# Designing a nanobody against an HPr family protein

The target is an HPr family phosphocarrier protein from Eubacteriales: MIEIQVKINSTEEALRIVKEADKLDNDVDFMNGRVMVDAKSVIGVLSSDFSKPCKIVLLAERSDPGVETFIQTIQDNILKMEDTKR

The starting nanobody, numbered sequentially along its chain: DVQLVESGGGLVQAGGSLRVSCAASGRTSSDYLQGWFRQAPGKEREFVAAINWRDGSIYYADSVKGRFTISRDSAKNTVYLQMNSLKPEDTAVYYCAAINLGRGRGGDHLDISLYWGQGTQVTVSS

Predicted complex (target, then binder):
């Protein structure tokens, strides 16, 4: 499981994250404060309050197809990332 | 391309009501969202409300639920935002937005195009 704290500064950045998450076969969640929505949902992400803390919860391993590409594509929005294996 | 024209902004006292309209032309996709964002001075543009034209689903930001109503007129390709119980913090430029949602030919990849109107000023005096 990979947890990525992100800063989203515009609607366009939010849509890029949704588009890139949609390319993954893995489940991807978006946390906004204490609310969790599907990161692949355009309206779910867009209706969030970006002034609150935003986190991507990627239910994946780094080696899973497309995961490294996803992280690289959104890297300018990344504040902190944690890989929680067990 | 999609062109969006807002109208109906103005000055209103707190507790009052106002209706804004957004007429769309040049639509290229049947699966799209049309709605409203707003930007107050010194703040980021924020989501207000949207409707999905394909299935009629309606979405509101928490800050406007119960006070604002989004609706549509398919014959006029127009979306309306009825704003009731207005507060000074609702003061902003209200932007119509359209988001075309599609899948590319031969692929499953989501293809997103975002369009903005020029905005209409809403001012709520205390």
């Amino acid at each position: 499981m990979i947890e990525i704290q992100v800063k989203i500064n515009s609607t366009e950045e939010a849509l890029r994250i949704v588009k890139e998450a949609d390319k993954l076969d893995n489940d991807v969640d978006f946390m906004n404060g204490r609310v969790m929505v599907d990161a692949k949902s355009v309206i779910g992400v867009l209706s969030s309050d970006f002034s609150k803390p935003c986190k991507i919860v990627l239910l994946a391993e780094r080696s899973d197809p497309g995961v490294e590409t996803f992280i690289q594509t959104i890297q300018d929005n990344i504040l902190k990332m944690e890989d929680t294996k067990r | 391309d999609v062109q969006l024209v807002e109208s109906g902004g103005g000055l209103v006292q707190a507790g009052g009501s106002l209706r804004v309209s957004c007429a769309a032309s040049g639509r290229t996709s049947s699966d799209y969202l049309q709605g409203w964002f707003r930007q107050a001075p010194g703040k980021e543009r924020e989501f207000v409300a949207a409707i999905n034209w394909r299935d009629g689903s309606i979405y509101y930001a928490d800050s406007v639920k119960g006070r604002f109503t989004i609706s549509r007129d398919s014959a006029k390709n127009t979306v309306y935002l009825q704003m009731n119980s207005l507060k000074p913090e609702d003061t902003a430029v209200y932007y119509c937005a359209a988001i075309n949602l599609g899948r590319g030919r031969g692929g499953d990849h989501l293809d997103i195009s975002l369009y903005w109107g020029q905005g209409t000023q809403v001012t709520v005096s205390s």

All structures and binding changes described here come from a computer model's assessment of predicted interfaces, with nothing measured.

1. What does p.Ala50Glu/p.His109Ser do to the starting binder? It is predicted to be strongly deleterious. Ala50 in CDR2 originally grazes target Ile43, and His109 in CDR3 rests against target Lys23. The mutant cannot be placed reliably. A charge beside greasy Ile43 may be costly, though the serine could also contribute.

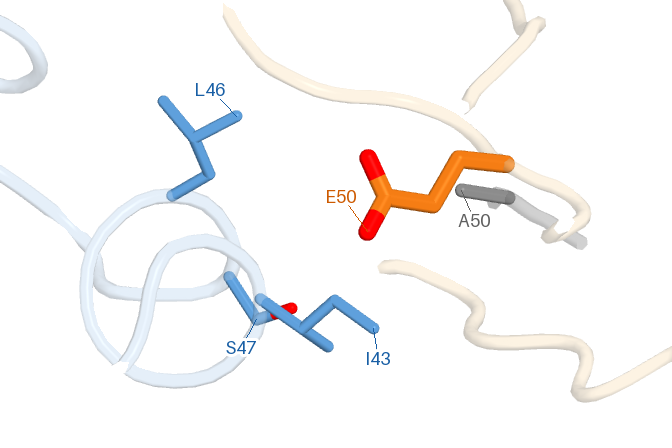
The p.Ala50Glu replacement near target Ile43, Leu46 and Ser47, with the old side chain gray, the new one orange and target residues blue. Each close-up shows one of several predicted models, with close polar atoms joined by dashes; only those that persist from model to model count as bonds in the text.

2. How does p.Tyr59Pro/p.Arg103Ser fare? This mutant is less likely to bind, by the model. In CDR2, proline keeps the tyrosine's contact with target Ile43 and adds Ser47, but framework Phe47 loses Ile43. In CDR3, serine gives up the arginine's salt bridge to target Asp22. New binder contacts with target Val42 apparently do not compensate.

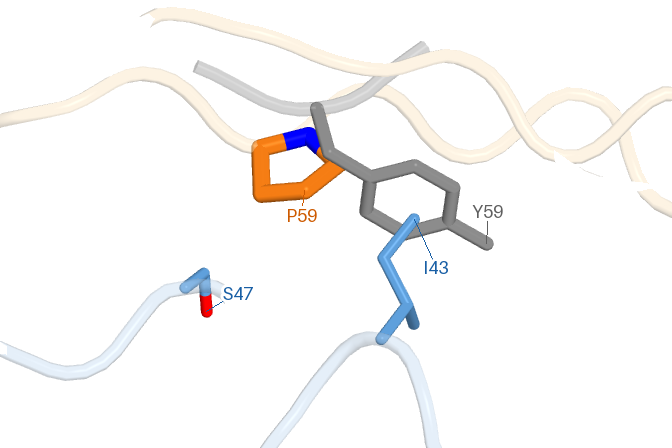
The p.Tyr59Pro replacement beside target Ile43 and Ser47.

3. What about p.Asp108Asn/p.Leu114Val, both in CDR3? The pair is predicted to weaken binding. Binder position 108 only brushes target Asp22 with either side chain. Leu114 lies against target Glu12 and Leu15, whereas the shorter valine reaches only Leu15, so reduced coverage of this helix is a plausible cause.

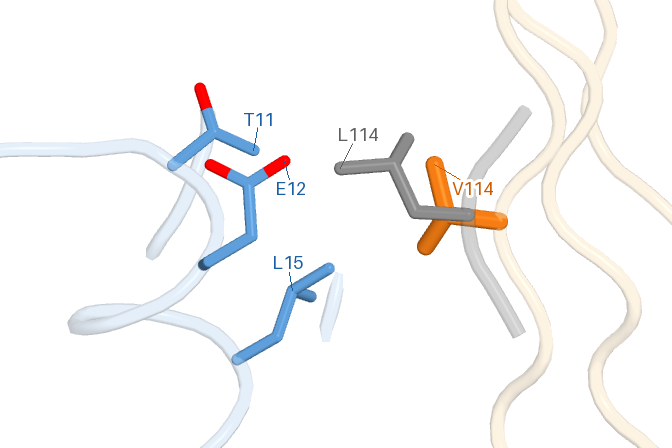
The p.Leu114Val replacement with target Thr11, Glu12 and Leu15.

4. What happens with p.Leu110Glu/p.Ile112Trp in CDR3? The change is predicted to be neutral, so the starting sequence remains the working design. Glu110 loses the leucine's packing and backbone hydrogen bond with target Asp22, and merely skims Lys19. Trp112 keeps the isoleucine's contacts with target Leu15 and Lys19 and spreads onto Val18, Asp22 and Val42. The large ring may offset the loss at 110.

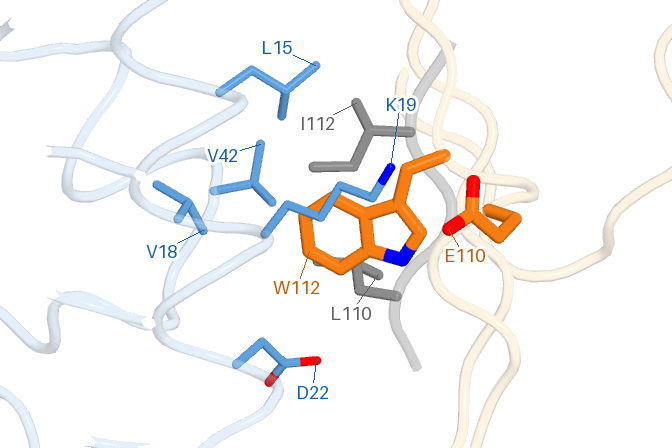
The p.Leu110Glu and p.Ile112Trp replacements among target Leu15, Val18, Lys19, Asp22 and Val42.

5. Where does p.Arg103Lys/p.Asp111Tyr land? It comes out far behind in the prediction. Arg103 forms the binder's salt bridge to target Asp22, while Asp111 has no lasting target contact, and the mutant yields no dependable complex. Lysine keeps the charge but lacks arginine's broad hydrogen-bonding tip. That could matter, as could a bulky tyrosine reshaping CDR3.

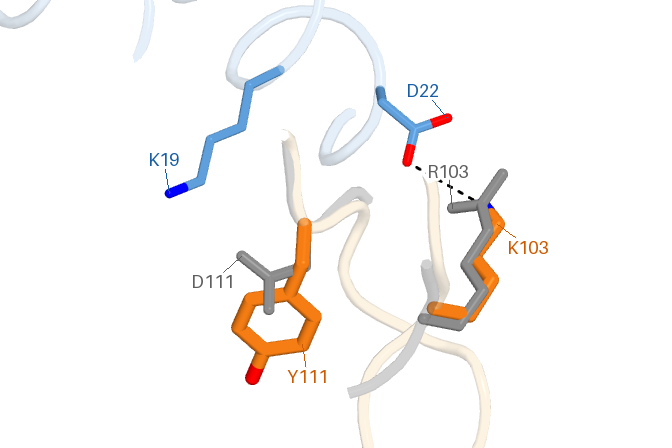
The p.Arg103Lys and p.Asp111Tyr replacements near target Lys19 and Asp22.

6. What is the effect of p.Leu101Ile/p.His109Tyr in CDR3? It is predicted to be beneficial, and the mutant becomes the working design. Ile101 meets target Val42 as the leucine did, and Tyr109 takes over the histidine's contact with target Lys23. Binder Leu110 even loses its backbone hydrogen bond to Asp22, so the contacts do not explain the gain.

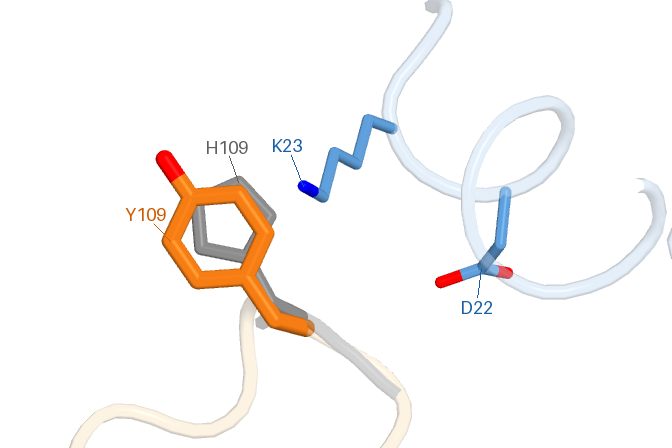
The p.His109Tyr replacement beside target Asp22 and Lys23.

7. How does p.Ile99Val/p.Arg105Pro compare? Predicted binding is essentially unchanged, and the working design stays. In CDR3, valine trades the isoleucine's packing against target Leu46 for glancing contacts with Leu15, Val42 and Leu46, while position 105 remains uninvolved. Binder Tyr109 moves from target Lys23 to Val18 and Lys19, and gains a backbone hydrogen bond with Asp22. This may balance the Asp22 contacts lost by binder Arg103 and Leu110.

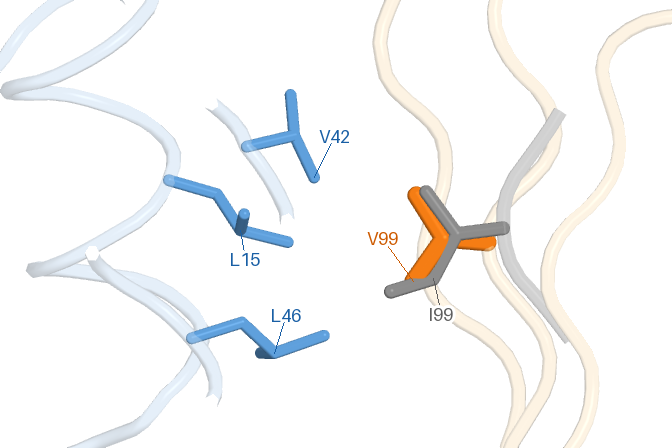
The p.Ile99Val replacement with target Leu15, Val42 and Leu46.

8. What comes of p.Tyr59Phe/p.Tyr109Leu/p.Leu110Phe/p.Leu114Tyr? The mutant is much less likely to bind, by the model. In the working design, binder position 59 contacts target Ile43, 109 contacts Lys23, 110 contacts Lys19 and Asp22, and 114 contacts Thr11, Glu12 and Leu15. No credible arrangement emerges afterwards. Rings replacing the leucines might crowd the helix, but no replacement can be singled out.

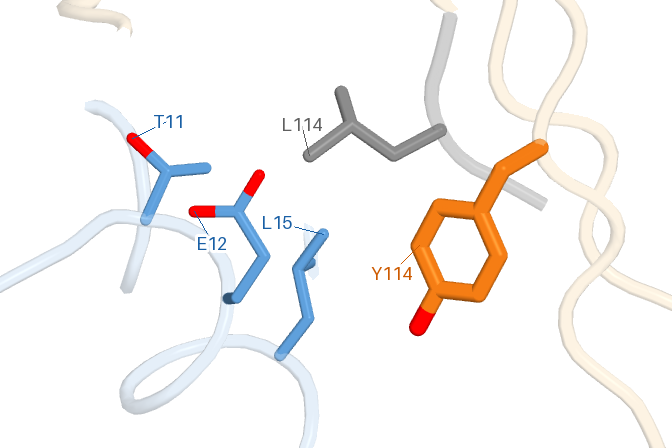
The p.Leu114Tyr replacement near target Thr11, Glu12 and Leu15.

9. And p.Leu33Ile/p.Ile99His/p.Tyr109Asn/p.Ile112Met? This set is predicted to weaken binding sharply. Beforehand, Leu33 in CDR1 meets target Ile43, while in CDR3 Ile99 meets Leu46, Tyr109 meets Lys23, and Ile112 spans Leu15, Lys19 and Val42. The mutant's position on the target is uncertain. A polar histidine facing Leu46 is one possible cause among several.

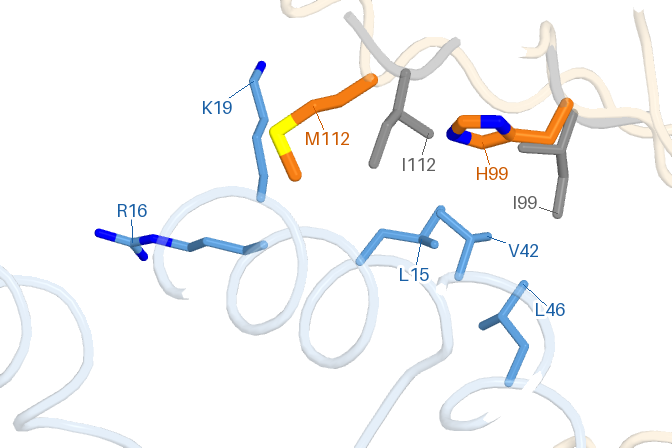
The p.Ile99His and p.Ile112Met replacements, overlaid on the working design's pose, near target Leu15, Lys19, Val42 and Leu46.

10. What does p.Ile101Val/p.Leu110Lys do? It falls well behind in the prediction. The binder's contact from 101 to target Val42 dwindles to a light touch. Leu110 had nestled against target Lys19 and Asp22, whereas lysine only grazes Lys19. Both replacements appear to loosen CDR3's packing, and like charges may add to the cost.

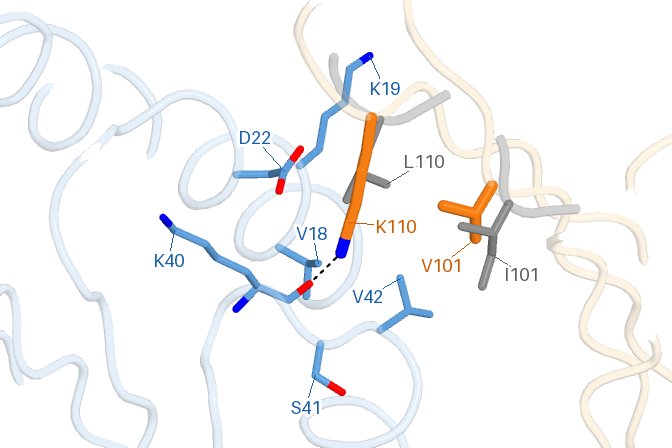
The p.Ile101Val and p.Leu110Lys replacements near target Lys19, Asp22 and Val42.

11. How does the model judge p.Leu33Gly/p.Ile99Val/p.Ile101Val/p.Asp108Glu? The combination is predicted to be highly deleterious. Gly33 retains little of the contact with target Ile43, Val99 switches from Leu46 to Val42, and Val101 lets go of Val42. Position 108 still just skims target Asp22. The binder shifts, with framework Phe37 and Phe47 losing target Thr11 and Ile43, respectively. Removing so much hydrophobic bulk probably unseats it.

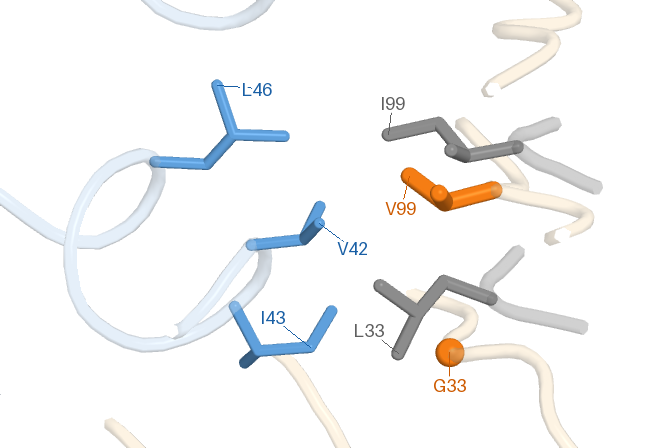
The p.Leu33Gly and p.Ile99Val replacements with target Val42, Ile43 and Leu46.

12. What follows from p.Tyr59His/p.Leu110Phe? The mutant comes out behind in the prediction. Both binder positions keep their target partners, Ile43 for 59 and Lys19 and Asp22 for 110. Elsewhere, binder Tyr109 loses target Lys23, while Leu33 and Ile99 pick up Val42. These modest changes leave the cause unclear.

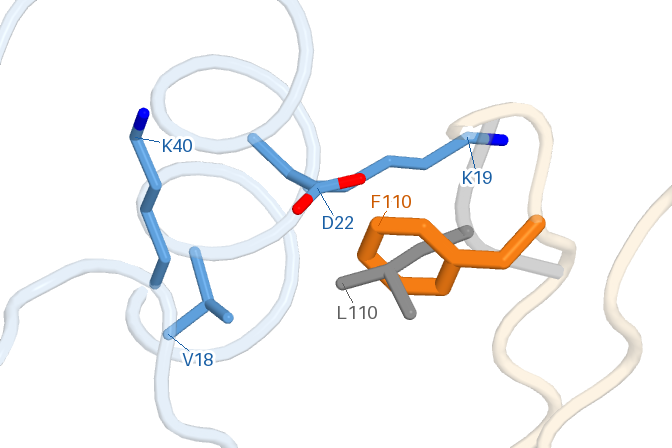
The p.Leu110Phe replacement among target Val18, Lys19, Asp22 and Lys40.

13. What about p.Ile99Val/p.Arg105Pro/p.Asp108Gly/p.Tyr109His? It is predicted to strengthen binding and becomes the working design. Val99 sits more loosely against target Leu46 than isoleucine did, Pro105 and Gly108 have no persistent contact, and the restored His109 still meets target Lys23. Binder Ile112 gains target Val18. The first two replacements were neutral together in mutant 7, which points to 108 and 109. Glycine may relax the loop or remove an acid from near target Asp22.

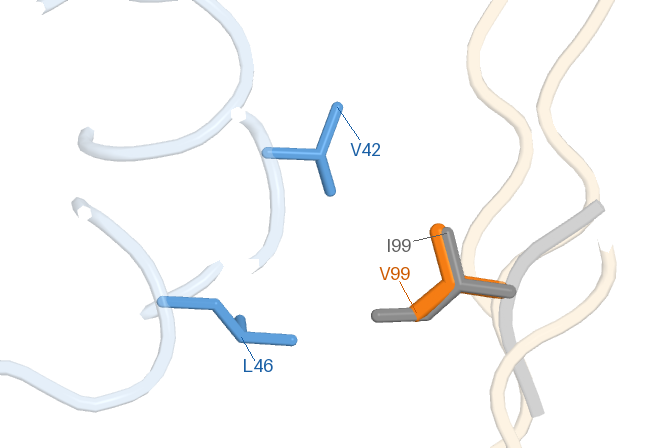
The p.Ile99Val replacement beside target Val42 and Leu46.

14. How does p.Ala50Gly/p.Ile101Arg perform? A large loss of binding is predicted. Gly50 brushes target Ile43 as alanine did, but Arg101 makes only slight contact with Val42, a hydrophobic partner likely better suited to isoleucine. The binder also loses the Arg103 salt bridge to target Asp22, Phe37's contact with Leu46 and Ile112's with Val18.

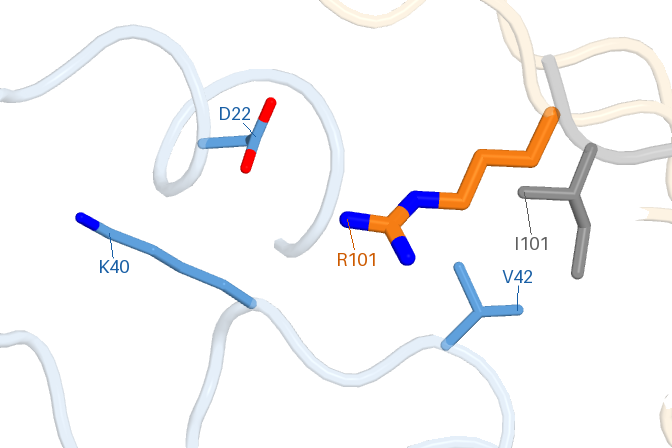
The p.Ile101Arg replacement near target Asp22, Lys40 and Val42.

15. What is the result of p.Ala50Gly/p.Tyr59Trp/p.Arg103Leu/p.Leu110Arg? This mutant is less likely to bind, by the model. Gly50 drifts off target Ile43, while Trp59 maintains contact with it. Leu103 forfeits the salt bridge to target Asp22, but Arg110 forms its own and hydrogen bonds to the backbone of target Lys40. Relocating the charge apparently is not enough, with binder Phe37 and Ile112 again losing target Leu46 and Val18.

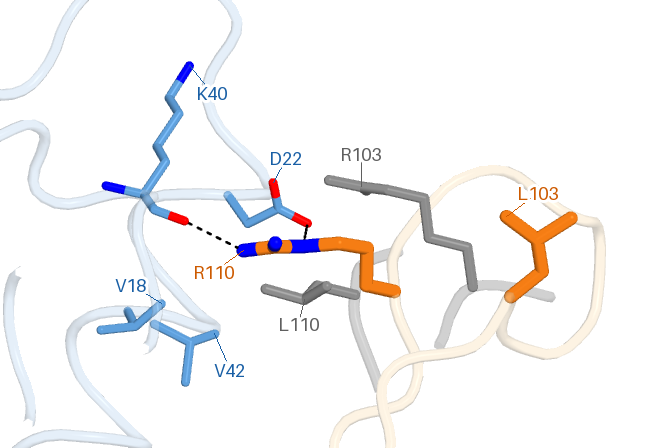
The p.Arg103Leu and p.Leu110Arg replacements with target Val18, Asp22, Lys40 and Val42.

16. Where does p.Ala50Glu/p.Tyr59Val/p.Leu110Asp/p.Ile112Asp end up? It trails by a wide margin in the prediction, and the model finds no convincing complex. The replacements put acids where binder Ala50 approached target Ile43, Leu110 met Asp22, and Ile112 covered Leu15, Val18, Lys19 and Val42. They also remove the Tyr59 ring from Ile43. Burying charges against hydrophobic or acidic partners is probably expensive.

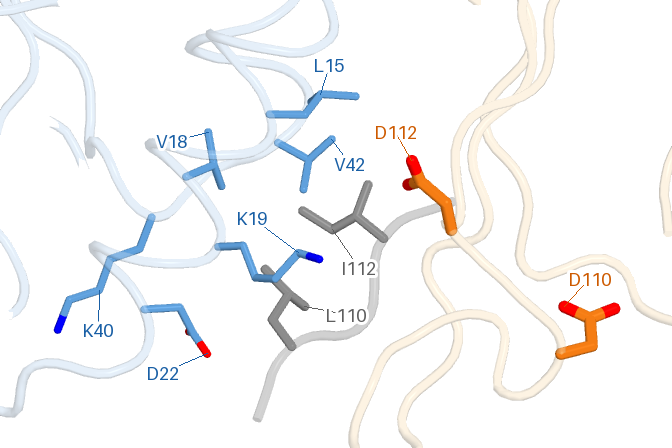
The p.Leu110Asp and p.Ile112Asp replacements, overlaid on the working design's pose, near target Leu15, Val18, Lys19, Asp22 and Val42.

17. What does p.Leu33Ile/p.Ile58Thr bring? The pair is predicted to be beneficial and is carried forward. Ile33 preserves CDR1's contact with target Ile43, and position 58 in CDR2 has no stable target contact before or after. Framework Asp62 gains a salt bridge to target Lys52, hinting at an indirect effect that cannot be assigned to either replacement.

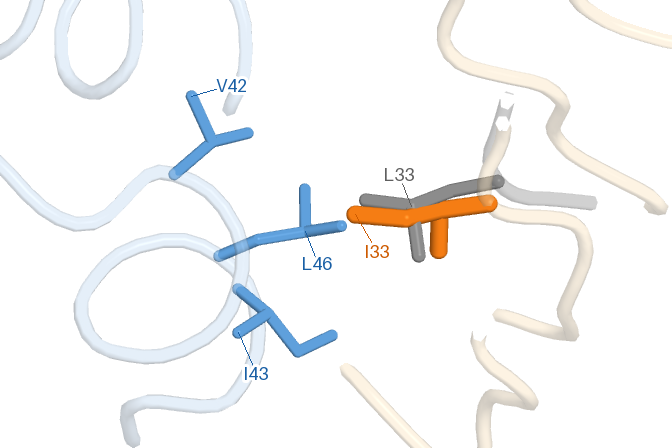
The p.Leu33Ile replacement beside target Val42, Ile43 and Leu46.

18. How does p.Ile101Val/p.Leu114Met fare? It is predicted to weaken binding greatly. Val101 still meets target Val42, but Met114 gives up the leucine's contacts with target Thr11 and Glu12, keeping Leu15 and adding Leu46. Binder Ile112 also loses target Val18. A poorer fit along that helix may be responsible, although every mutant containing Val101 has done badly.

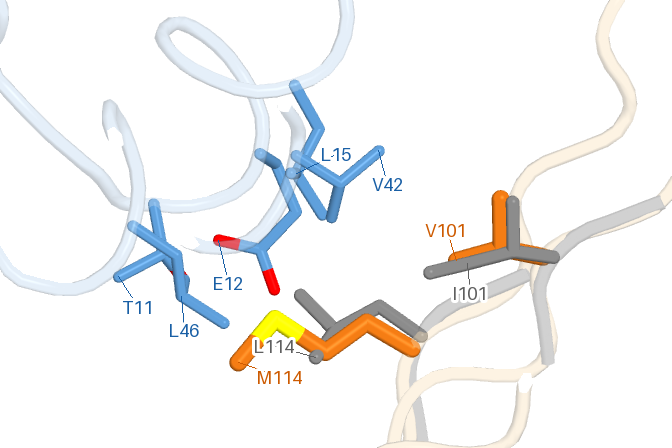
The p.Ile101Val and p.Leu114Met replacements among target Thr11, Glu12, Leu15, Val42 and Leu46.

The best design overall is mutant 17, which has a confidently modelled interface and comes out far ahead of the start in the prediction. It carries p.Leu33Ile/p.Ile58Thr/p.Ile99Val/p.Leu101Ile/p.Arg105Pro/p.Asp108Gly, with position 109 back to histidine.

Its sequence is: DVQLVESGGGLVQAGGSLRVSCAASGRTSSDYIQGWFRQAPGKEREFVAAINWRDGSTYYADSVKGRFTISRDSAKNTVYLQMNSLKPEDTAVYYCAAVNIGRGPGGGHLDISLYWGQGTQVTVSS

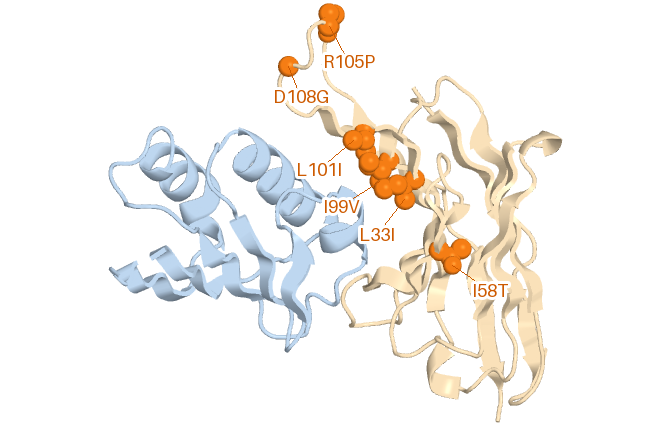
The final complex, with the target pale blue, the binder pale orange and side chains that differ from the start as orange spheres.

For this target, the predictions favor close hydrophobic coverage of two helical stretches. Along target Thr11 to Asp22, the binder uses Leu110, a sizeable hydrophobic residue at 112, Leu114, and framework Trp116, which hydrogen bonds to Glu12. Along target Val42 to Ser47, it uses Ile101 on Val42, Ile33 and Tyr59 on Ile43, Phe37 on Leu46, and Phe47 on Ser47. Salt bridges complete the interface, from binder Arg103 to target Asp22, Glu44 to Lys7, and Asp62 to Lys52.

The predictions disfavor acids at binder positions 50 and 112, valine or arginine at 101, and replacing Tyr59, Arg103 or Leu114. Because replacements always came in groups, these are patterns rather than isolated effects. The predicted gains came with subtle swaps among branched hydrophobic residues and changes at the interface's margins, while the main contacts stayed in place.